# Design review: a nanobody against a Caenorhabditis DUF38 protein

The target was a DUF38 domain-containing protein from Caenorhabditis, possibly one domain of a longer chain. Its site comprised the face of several strands, an arginine-bearing loop and the helix near the end of the sequence.

Target sequence: MQLESTKDWDLYLDRCPDLGVGFARKFMDIDVNIRSSLNFGSVSNETIDDFIERMGDLKIFDRTDALVRFETNNPEKHMIMKKFERRQYSREHRFVMVVVSADIEASQYDNYLFG

Starting nanobody: QVQLVESGGGSVQAGGSLRLSCAASGRTSDIDDMAWFRQAPGKERENVAVILIDDGITYYAESVKGRFTISRDNAKNTVYLQMNSLKPEDTAVYYCAAGTSDDFKFMRPEYYNYWGQGTQVTVSS

Structure prediction before any mutation:
Amino acid sequence: MQLESTKDWDLYLDRCPDLGVGFARKFMDIDVNIRSSLNFGSVSNETIDDFIERMGDLKIFDRTDALVRFETNNPEKHMIMKKFERRQYSREHRFVMVVVSADIEASQYDNYLFG
Amino acid sequence: QVQLVESGGGSVQAGGSLRLSCAASGRTSDIDDMAWFRQAPGKERENVAVILIDDGITYYAESVKGRFTISRDNAKNTVYLQMNSLKPEDTAVYYCAAGTSDDFKFMRPEYYNYWGQGTQVTVSS
């Protein structure tokens, strides 16, 4: 019997000093299920470009100033990371990362990221 | 505590429009986000639209993008849902919801602490 529940991750962190690189690689290493996610607060003025640089050699499928969609080790899964702003409590930007099907369309990003 | 009262539901032919209202009262200064959800018979409650109160940023379910608009009147503590180009598939009970969390999953119903009683929208072909 395979323990598929160990691949369903939904992590909310106050801060992530390595900008989520460690968790992104962990998600890839254990091939977590679609909709596994991570949310964390920015430590400083970090950007999506900073994340891409720290990850190193990534195959990128979509990229804006606030969003990147990139490969995982599983060709049927991609990962999306978005920087978004919530001003109400922390006055800090947050990063959200989620595993998605490689087949999704950009119109579905918000549902995976925030749903 | 926060109280939410929906109004504006009713019956309309396909292609028509309706405007829903949700009046919030009580401790409204604690509200971070407001949203509309809907539930059709035999289906799970699903997000329709979200407005992040402090930011003014809006999000929409894919099925309603371009047809529905969520907006807010700060002076009246009221949130609206303008529903255009209605389809029979939009038939549902529509619920207003308010959340007081800084979590990021604001398109999930579990995010929301306060709910209205719902208003029926029926779109006939």

All structures were predicted, and every verdict on binding was computed from them rather than measured. Numbering runs sequentially along each chain and follows no antibody scheme. Each candidate was made by mutating the best nanobody so far, called the parent, and was compared with it.

In the starting model, the binder's CDR3 lay across the strands and reached target F114 and G115. Aspartates in CDR1 and CDR2 paired with target R86 and R87, while binder Y59 and nearby framework residues met the helix.

## CDR1

Candidate 1 carried S29→F, and predicted affinity was essentially unchanged. Neither serine nor phenylalanine kept in touch with the target, so the added ring apparently had nothing to rest against. The starting design remained the parent.

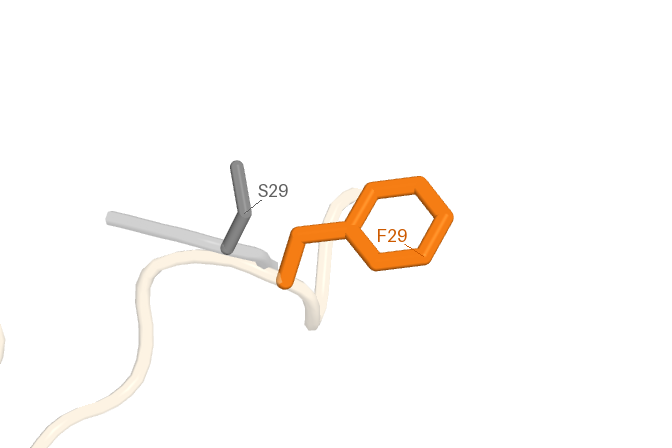
S29→F, with no target residue near enough to draw; close-ups show the old side chain in gray, the new in orange and target residues in blue. Each close-up shows one of several predicted models, with close polar atoms joined by dashes; a bond that most other predictions lack is treated as absent in the text.

## CDR3 on the strands and CDR2 on the helix

With F104→L, in candidate 2, predicted affinity rose. The phenylalanine had rested against target N39, F84 and V96; leucine kept these neighbors and added R94. A smaller hydrophobic group may have settled more easily onto the strands. Binder K105 also gained a hydrogen bond to target S37, although binder D33 and L52 lost contact with target R86. This became the parent.

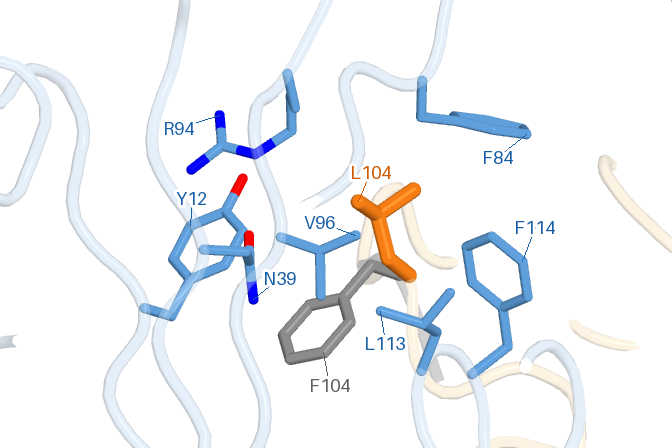
F104→L among target N39, F84, R94 and V96.

Candidate 3 combined K105→F and F106→I, and predicted affinity fell sharply. The lysine had hydrogen-bonded to target S37 and the L113 backbone, and both original residues had touched target F114. No reliable pose emerged. Phenylalanine cannot replace lysine's side-chain hydrogen bonds, but either mutation could have caused the fall.

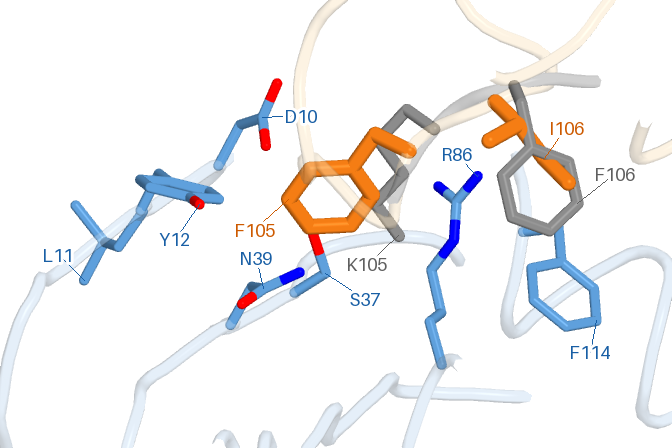
K105→F and F106→I with target D10, S37, R86 and F114.

Candidate 4 paired D103→M with L104→V, and predicted affinity rose. Methionine lay against target Y12, as aspartate had. Valine kept target N39, R94 and V96 and exchanged F84 for F114, while several contacts with the target loop rearranged. This comparison alone could not divide the credit, and both mutations passed into the new parent.

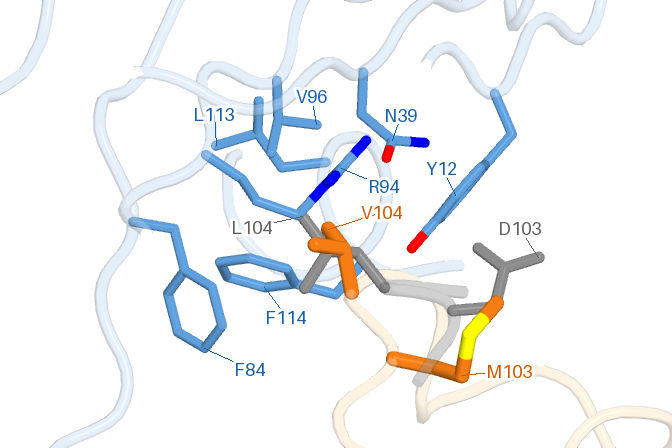
D103→M and L104→V with target Y12, N39, V96 and F114.

Y59→H and K105→R, together in candidate 5, produced a steep fall in predicted affinity. In the parent, the tyrosine had leaned on target D110 and F114, and the lysine had touched F114 while bonding to the L113 backbone. Both mutations thus altered neighbors of the same target ring, but the complex was too uncertain to show their new contacts.

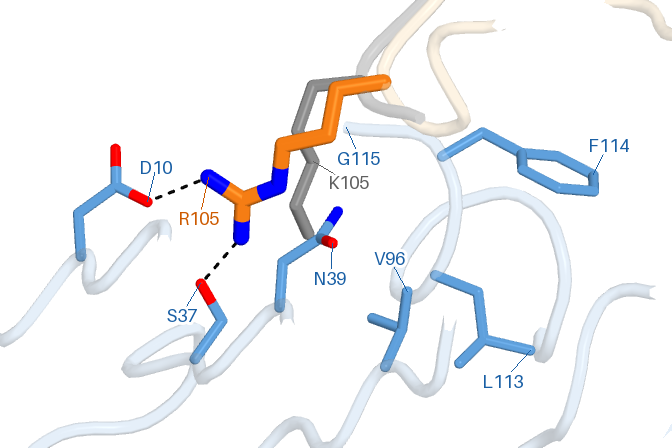
K105→R with target D10, S37, L113 and F114.

For V104→P, candidate 6, predicted affinity fell far below the parent's. Proline retained target N39 but lost valine's contacts with R94, V96 and F114. Its ring closes onto the backbone, which probably restricted the loop and left unfilled the patch that phenylalanine, leucine and valine had all reached.

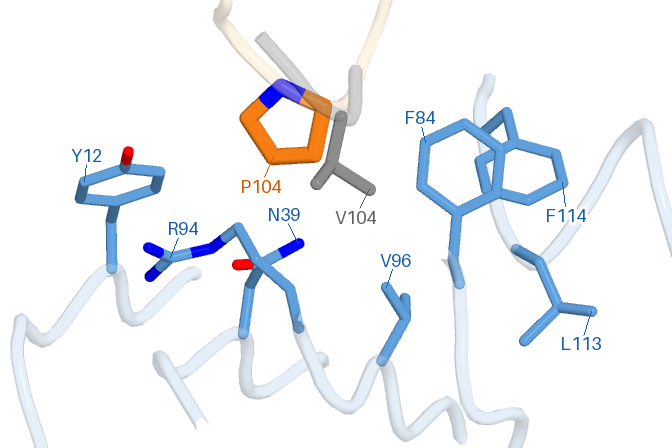
V104→P with target N39, R94, V96 and F114.

## Around the target's C-terminal helix

Candidate 7 introduced K105→R and R108→K; predicted affinity fell markedly. The new R105 bonded to target D10 and S37 but gave up the L113 backbone and F114. The new K108 kept the salt bridge to target D10 but lost the hydrogen bond to the G115 backbone. Charge was conserved, which suggested that the shape and reach of these side chains mattered.

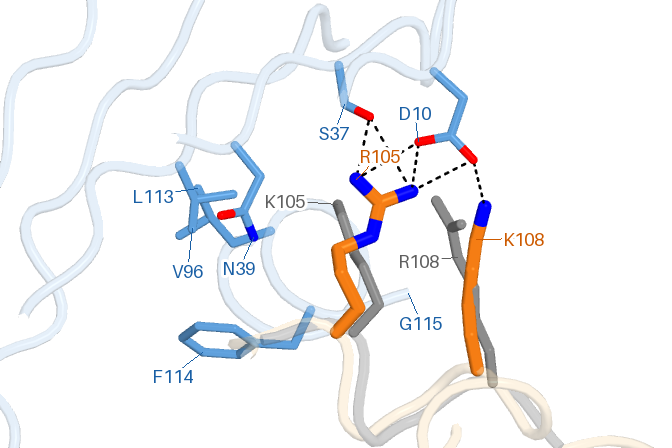
K105→R and R108→K with target D10, S37, L113 and G115.

In candidate 8, M103→A and M107→F brought a large fall in predicted affinity. Alanine still touched target Y12, and phenylalanine kept methionine's contacts with target N111 and F114 while adding D110. Elsewhere, binder K65 lost its bond to the target S107 backbone and binder V104 lost target R94, though new salt bridges appeared. The contacts did not clearly explain the result or single out either mutation.

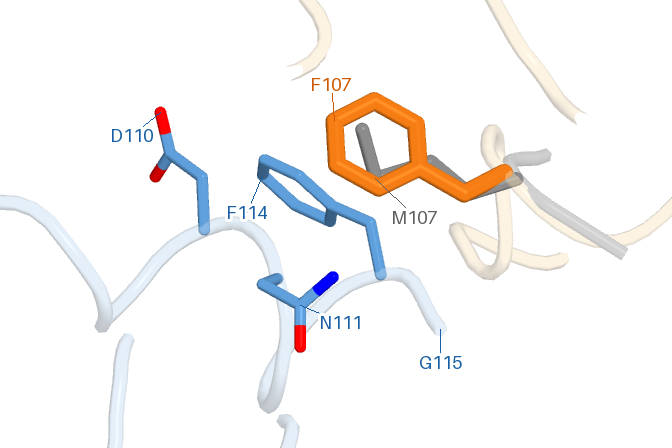
M107→F with target D110, N111, F114 and G115.

Candidate 9 carried Y59→H alone, and predicted affinity fell steeply. Where tyrosine had lain against target D110 and F114, histidine only grazed them, and binder K65 lost its bond to the target S107 backbone. The smaller, more polar ring probably covered the helix too poorly.

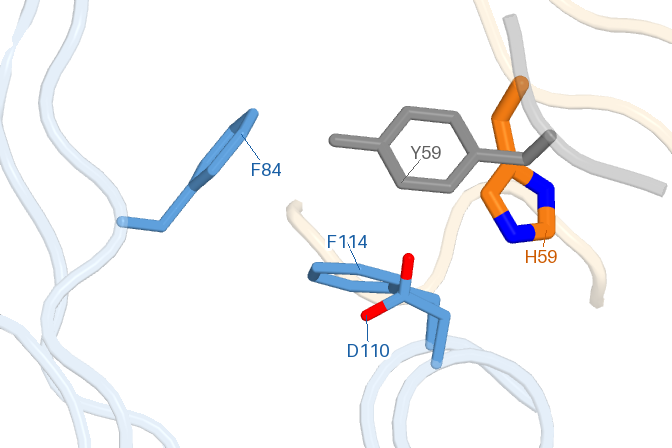
Y59→H with target F84, D110 and F114.

After S29→P and Y59→A in candidate 10, predicted affinity fell heavily, and the binder could not be placed with confidence. Binder S29 had made no lasting contact, whereas alanine removed the ring that met target D110 and F114. Given the histidine result, position 59 was the likelier cause, although proline could also have disturbed CDR1.

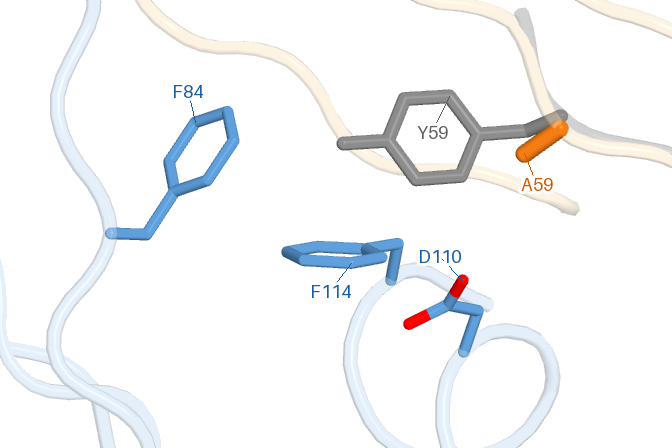
Y59→A laid onto the parent's pose, with target F84, D110 and F114.

## The strand face and target F114

Candidate 11 made the reversion M103→D, and predicted affinity rose. Aspartate stayed against target Y12 and added a hydrogen bond to N39, whose amide plausibly suited a carboxylate better than a methionine. Binder D55 regained bonds to target R86 and the R87 backbone, and binder V104 reached target F84. This became the parent. It differed from candidate 2 only by L104→V, pointing to valine as the source of candidate 4's gain.

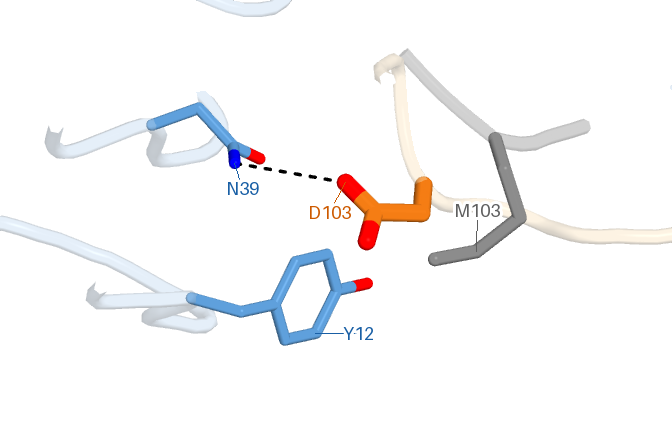
M103→D with target Y12 and N39.

D30→Y and F106→V came together in candidate 12, whose predicted affinity fell sharply. Binder D30 had no stable target partner, while F106 had lain against target F84 and F114 and shared a backbone hydrogen bond with the latter. No dependable pose was found. Loss of aromatic packing was a reasonable explanation, but position 106 was never mutated alone.

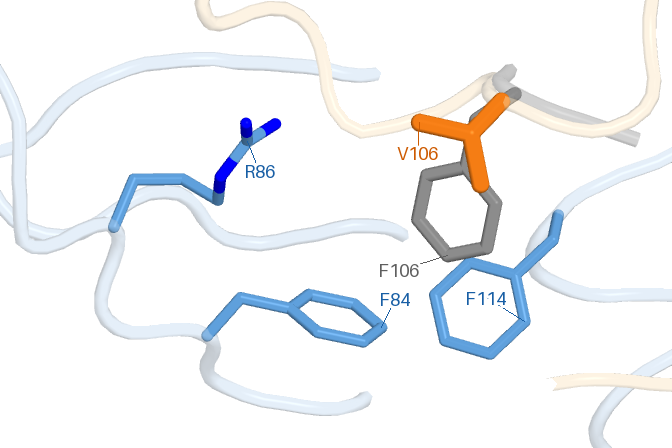
F106→V with target F84, R86 and F114.

With Y59→E, candidate 13 showed a large fall in predicted affinity. The model gave no trustworthy placement, but glutamate would have removed the ring from target F114 and brought a negative charge near target D110. As with histidine and alanine, the missing tyrosine surface was the likely problem.

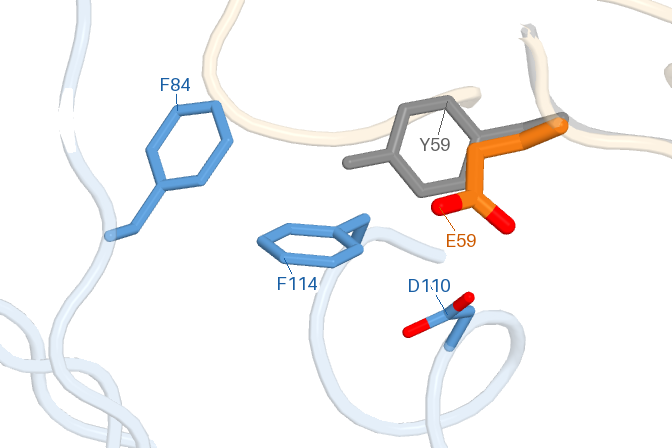
Y59→E laid onto the parent's pose, with target F84, D110 and F114.

## CDR3 at target D10 and the chain end

Candidate 14 introduced K105→T, and predicted affinity fell a long way. Lysine had linked target S37 to the L113 backbone while lying along F114. Threonine was probably too short to do the same, and it lacked the charge, though the pose was too uncertain to confirm either reason.

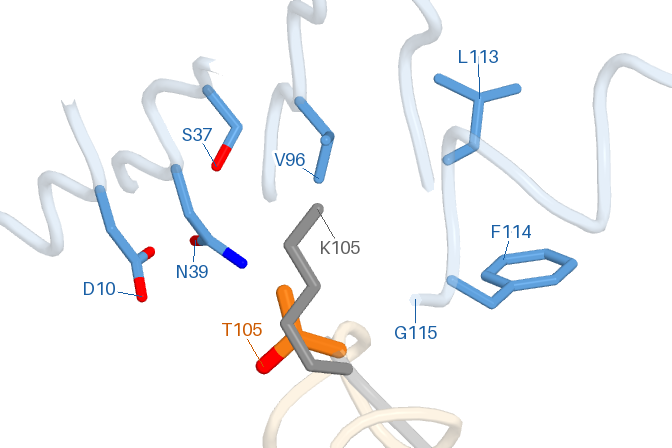
K105→T with target S37, L113 and F114.

The charge reversal R108→E, in candidate 15, made predicted affinity fall steeply. Arginine had formed a salt bridge with target D10 and a hydrogen bond to the G115 backbone. Glutamate could reproduce neither and would be expected to repel D10. No convincing complex was modelled.

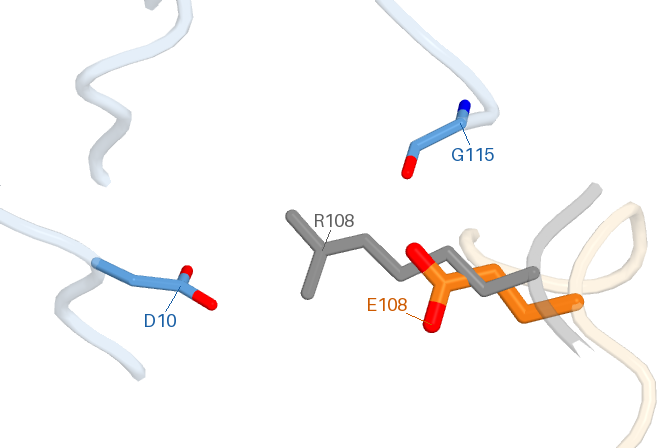
R108→E with target D10 and G115.

Candidate 16 carried R108→K, and predicted affinity fell, though less than with glutamate. Lysine preserved the salt bridge to target D10 and still touched G115, but the backbone hydrogen bond disappeared. Positive charge seemed to do part of the job, with arginine's broader guanidinium group needed to bond to both partners at once.

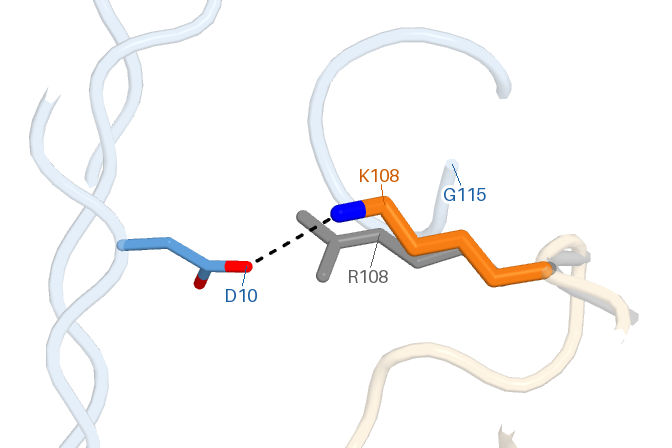
R108→K with target D10 and G115.

For candidate 17, M107→Q, predicted affinity fell greatly. Glutamine kept both the backbone hydrogen bond and the packing with target F114 but lost N111. Placing a polar amide against the helix may have been costly, although so modest a change in contacts explained the result only partly.

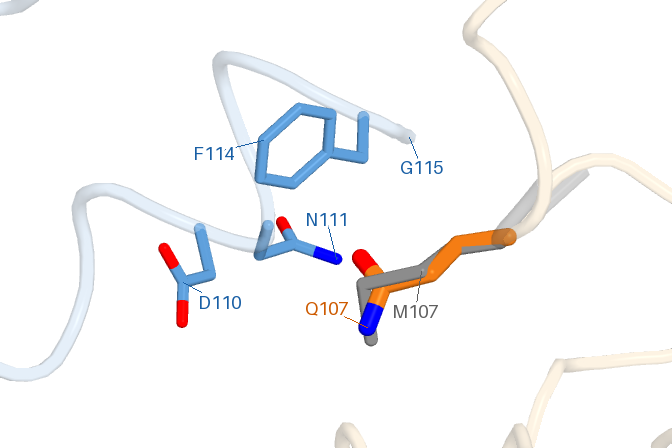
M107→Q with target D110, N111 and F114.

Candidate 18 carried K105→R alone, and predicted affinity fell sharply. Arginine paired with target D10 and lay against Y12, abandoning S37, L113 and F114. Binder D103 also lost its hydrogen bond to target N39. The new salt bridge apparently could not make up for lysine's fit, so this mutation may also have accounted for much of the fall in candidates 5 and 7.

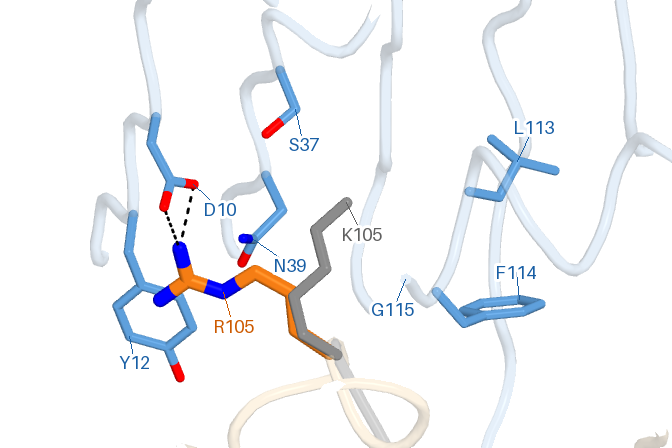
K105→R with target D10, Y12, S37, L113 and F114.

## The whole interface

Candidate 11 was the best design overall, with predicted affinity far above that of the starting nanobody. Because position 103 had returned to aspartate, its only net mutation was F104→V.

Final nanobody: QVQLVESGGGSVQAGGSLRLSCAASGRTSDIDDMAWFRQAPGKERENVAVILIDDGITYYAESVKGRFTISRDNAKNTVYLQMNSLKPEDTAVYYCAAGTSDDVKFMRPEYYNYWGQGTQVTVSS

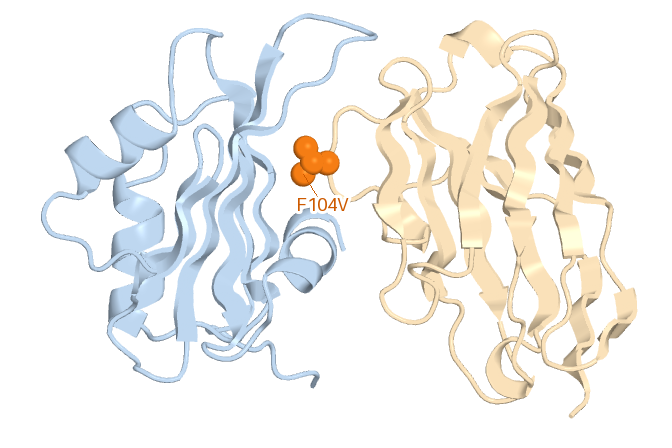
The final complex, with the target in pale blue, the binder in pale orange and the side chain changed by F104→V as orange spheres.

The predictions favored an interface carried by binder positions 103 to 108 and Y59, gathered around target F114. Position 104 did best with a compact hydrophobic side chain, valine ahead of leucine and leucine ahead of phenylalanine. Position 103 favored aspartate, which could bond to target N39. The basic residues were not interchangeable: lysine at 105 suited target S37 and the L113 backbone, and arginine at 108 suited target D10 and G115.

The models also favored keeping tyrosine at 59, methionine at 107 and, on less direct evidence, phenylalanine at 106, with the backbones of 106 and 107 bonded to target F114. Binder D33 and D55 paired with target R86 but were never varied. The changes to avoid, as predicted, were proline at 104, a smaller or acidic residue at 59, a polar amide at 107, negative charge at 108, and any exchange of lysine and arginine at 105 or 108.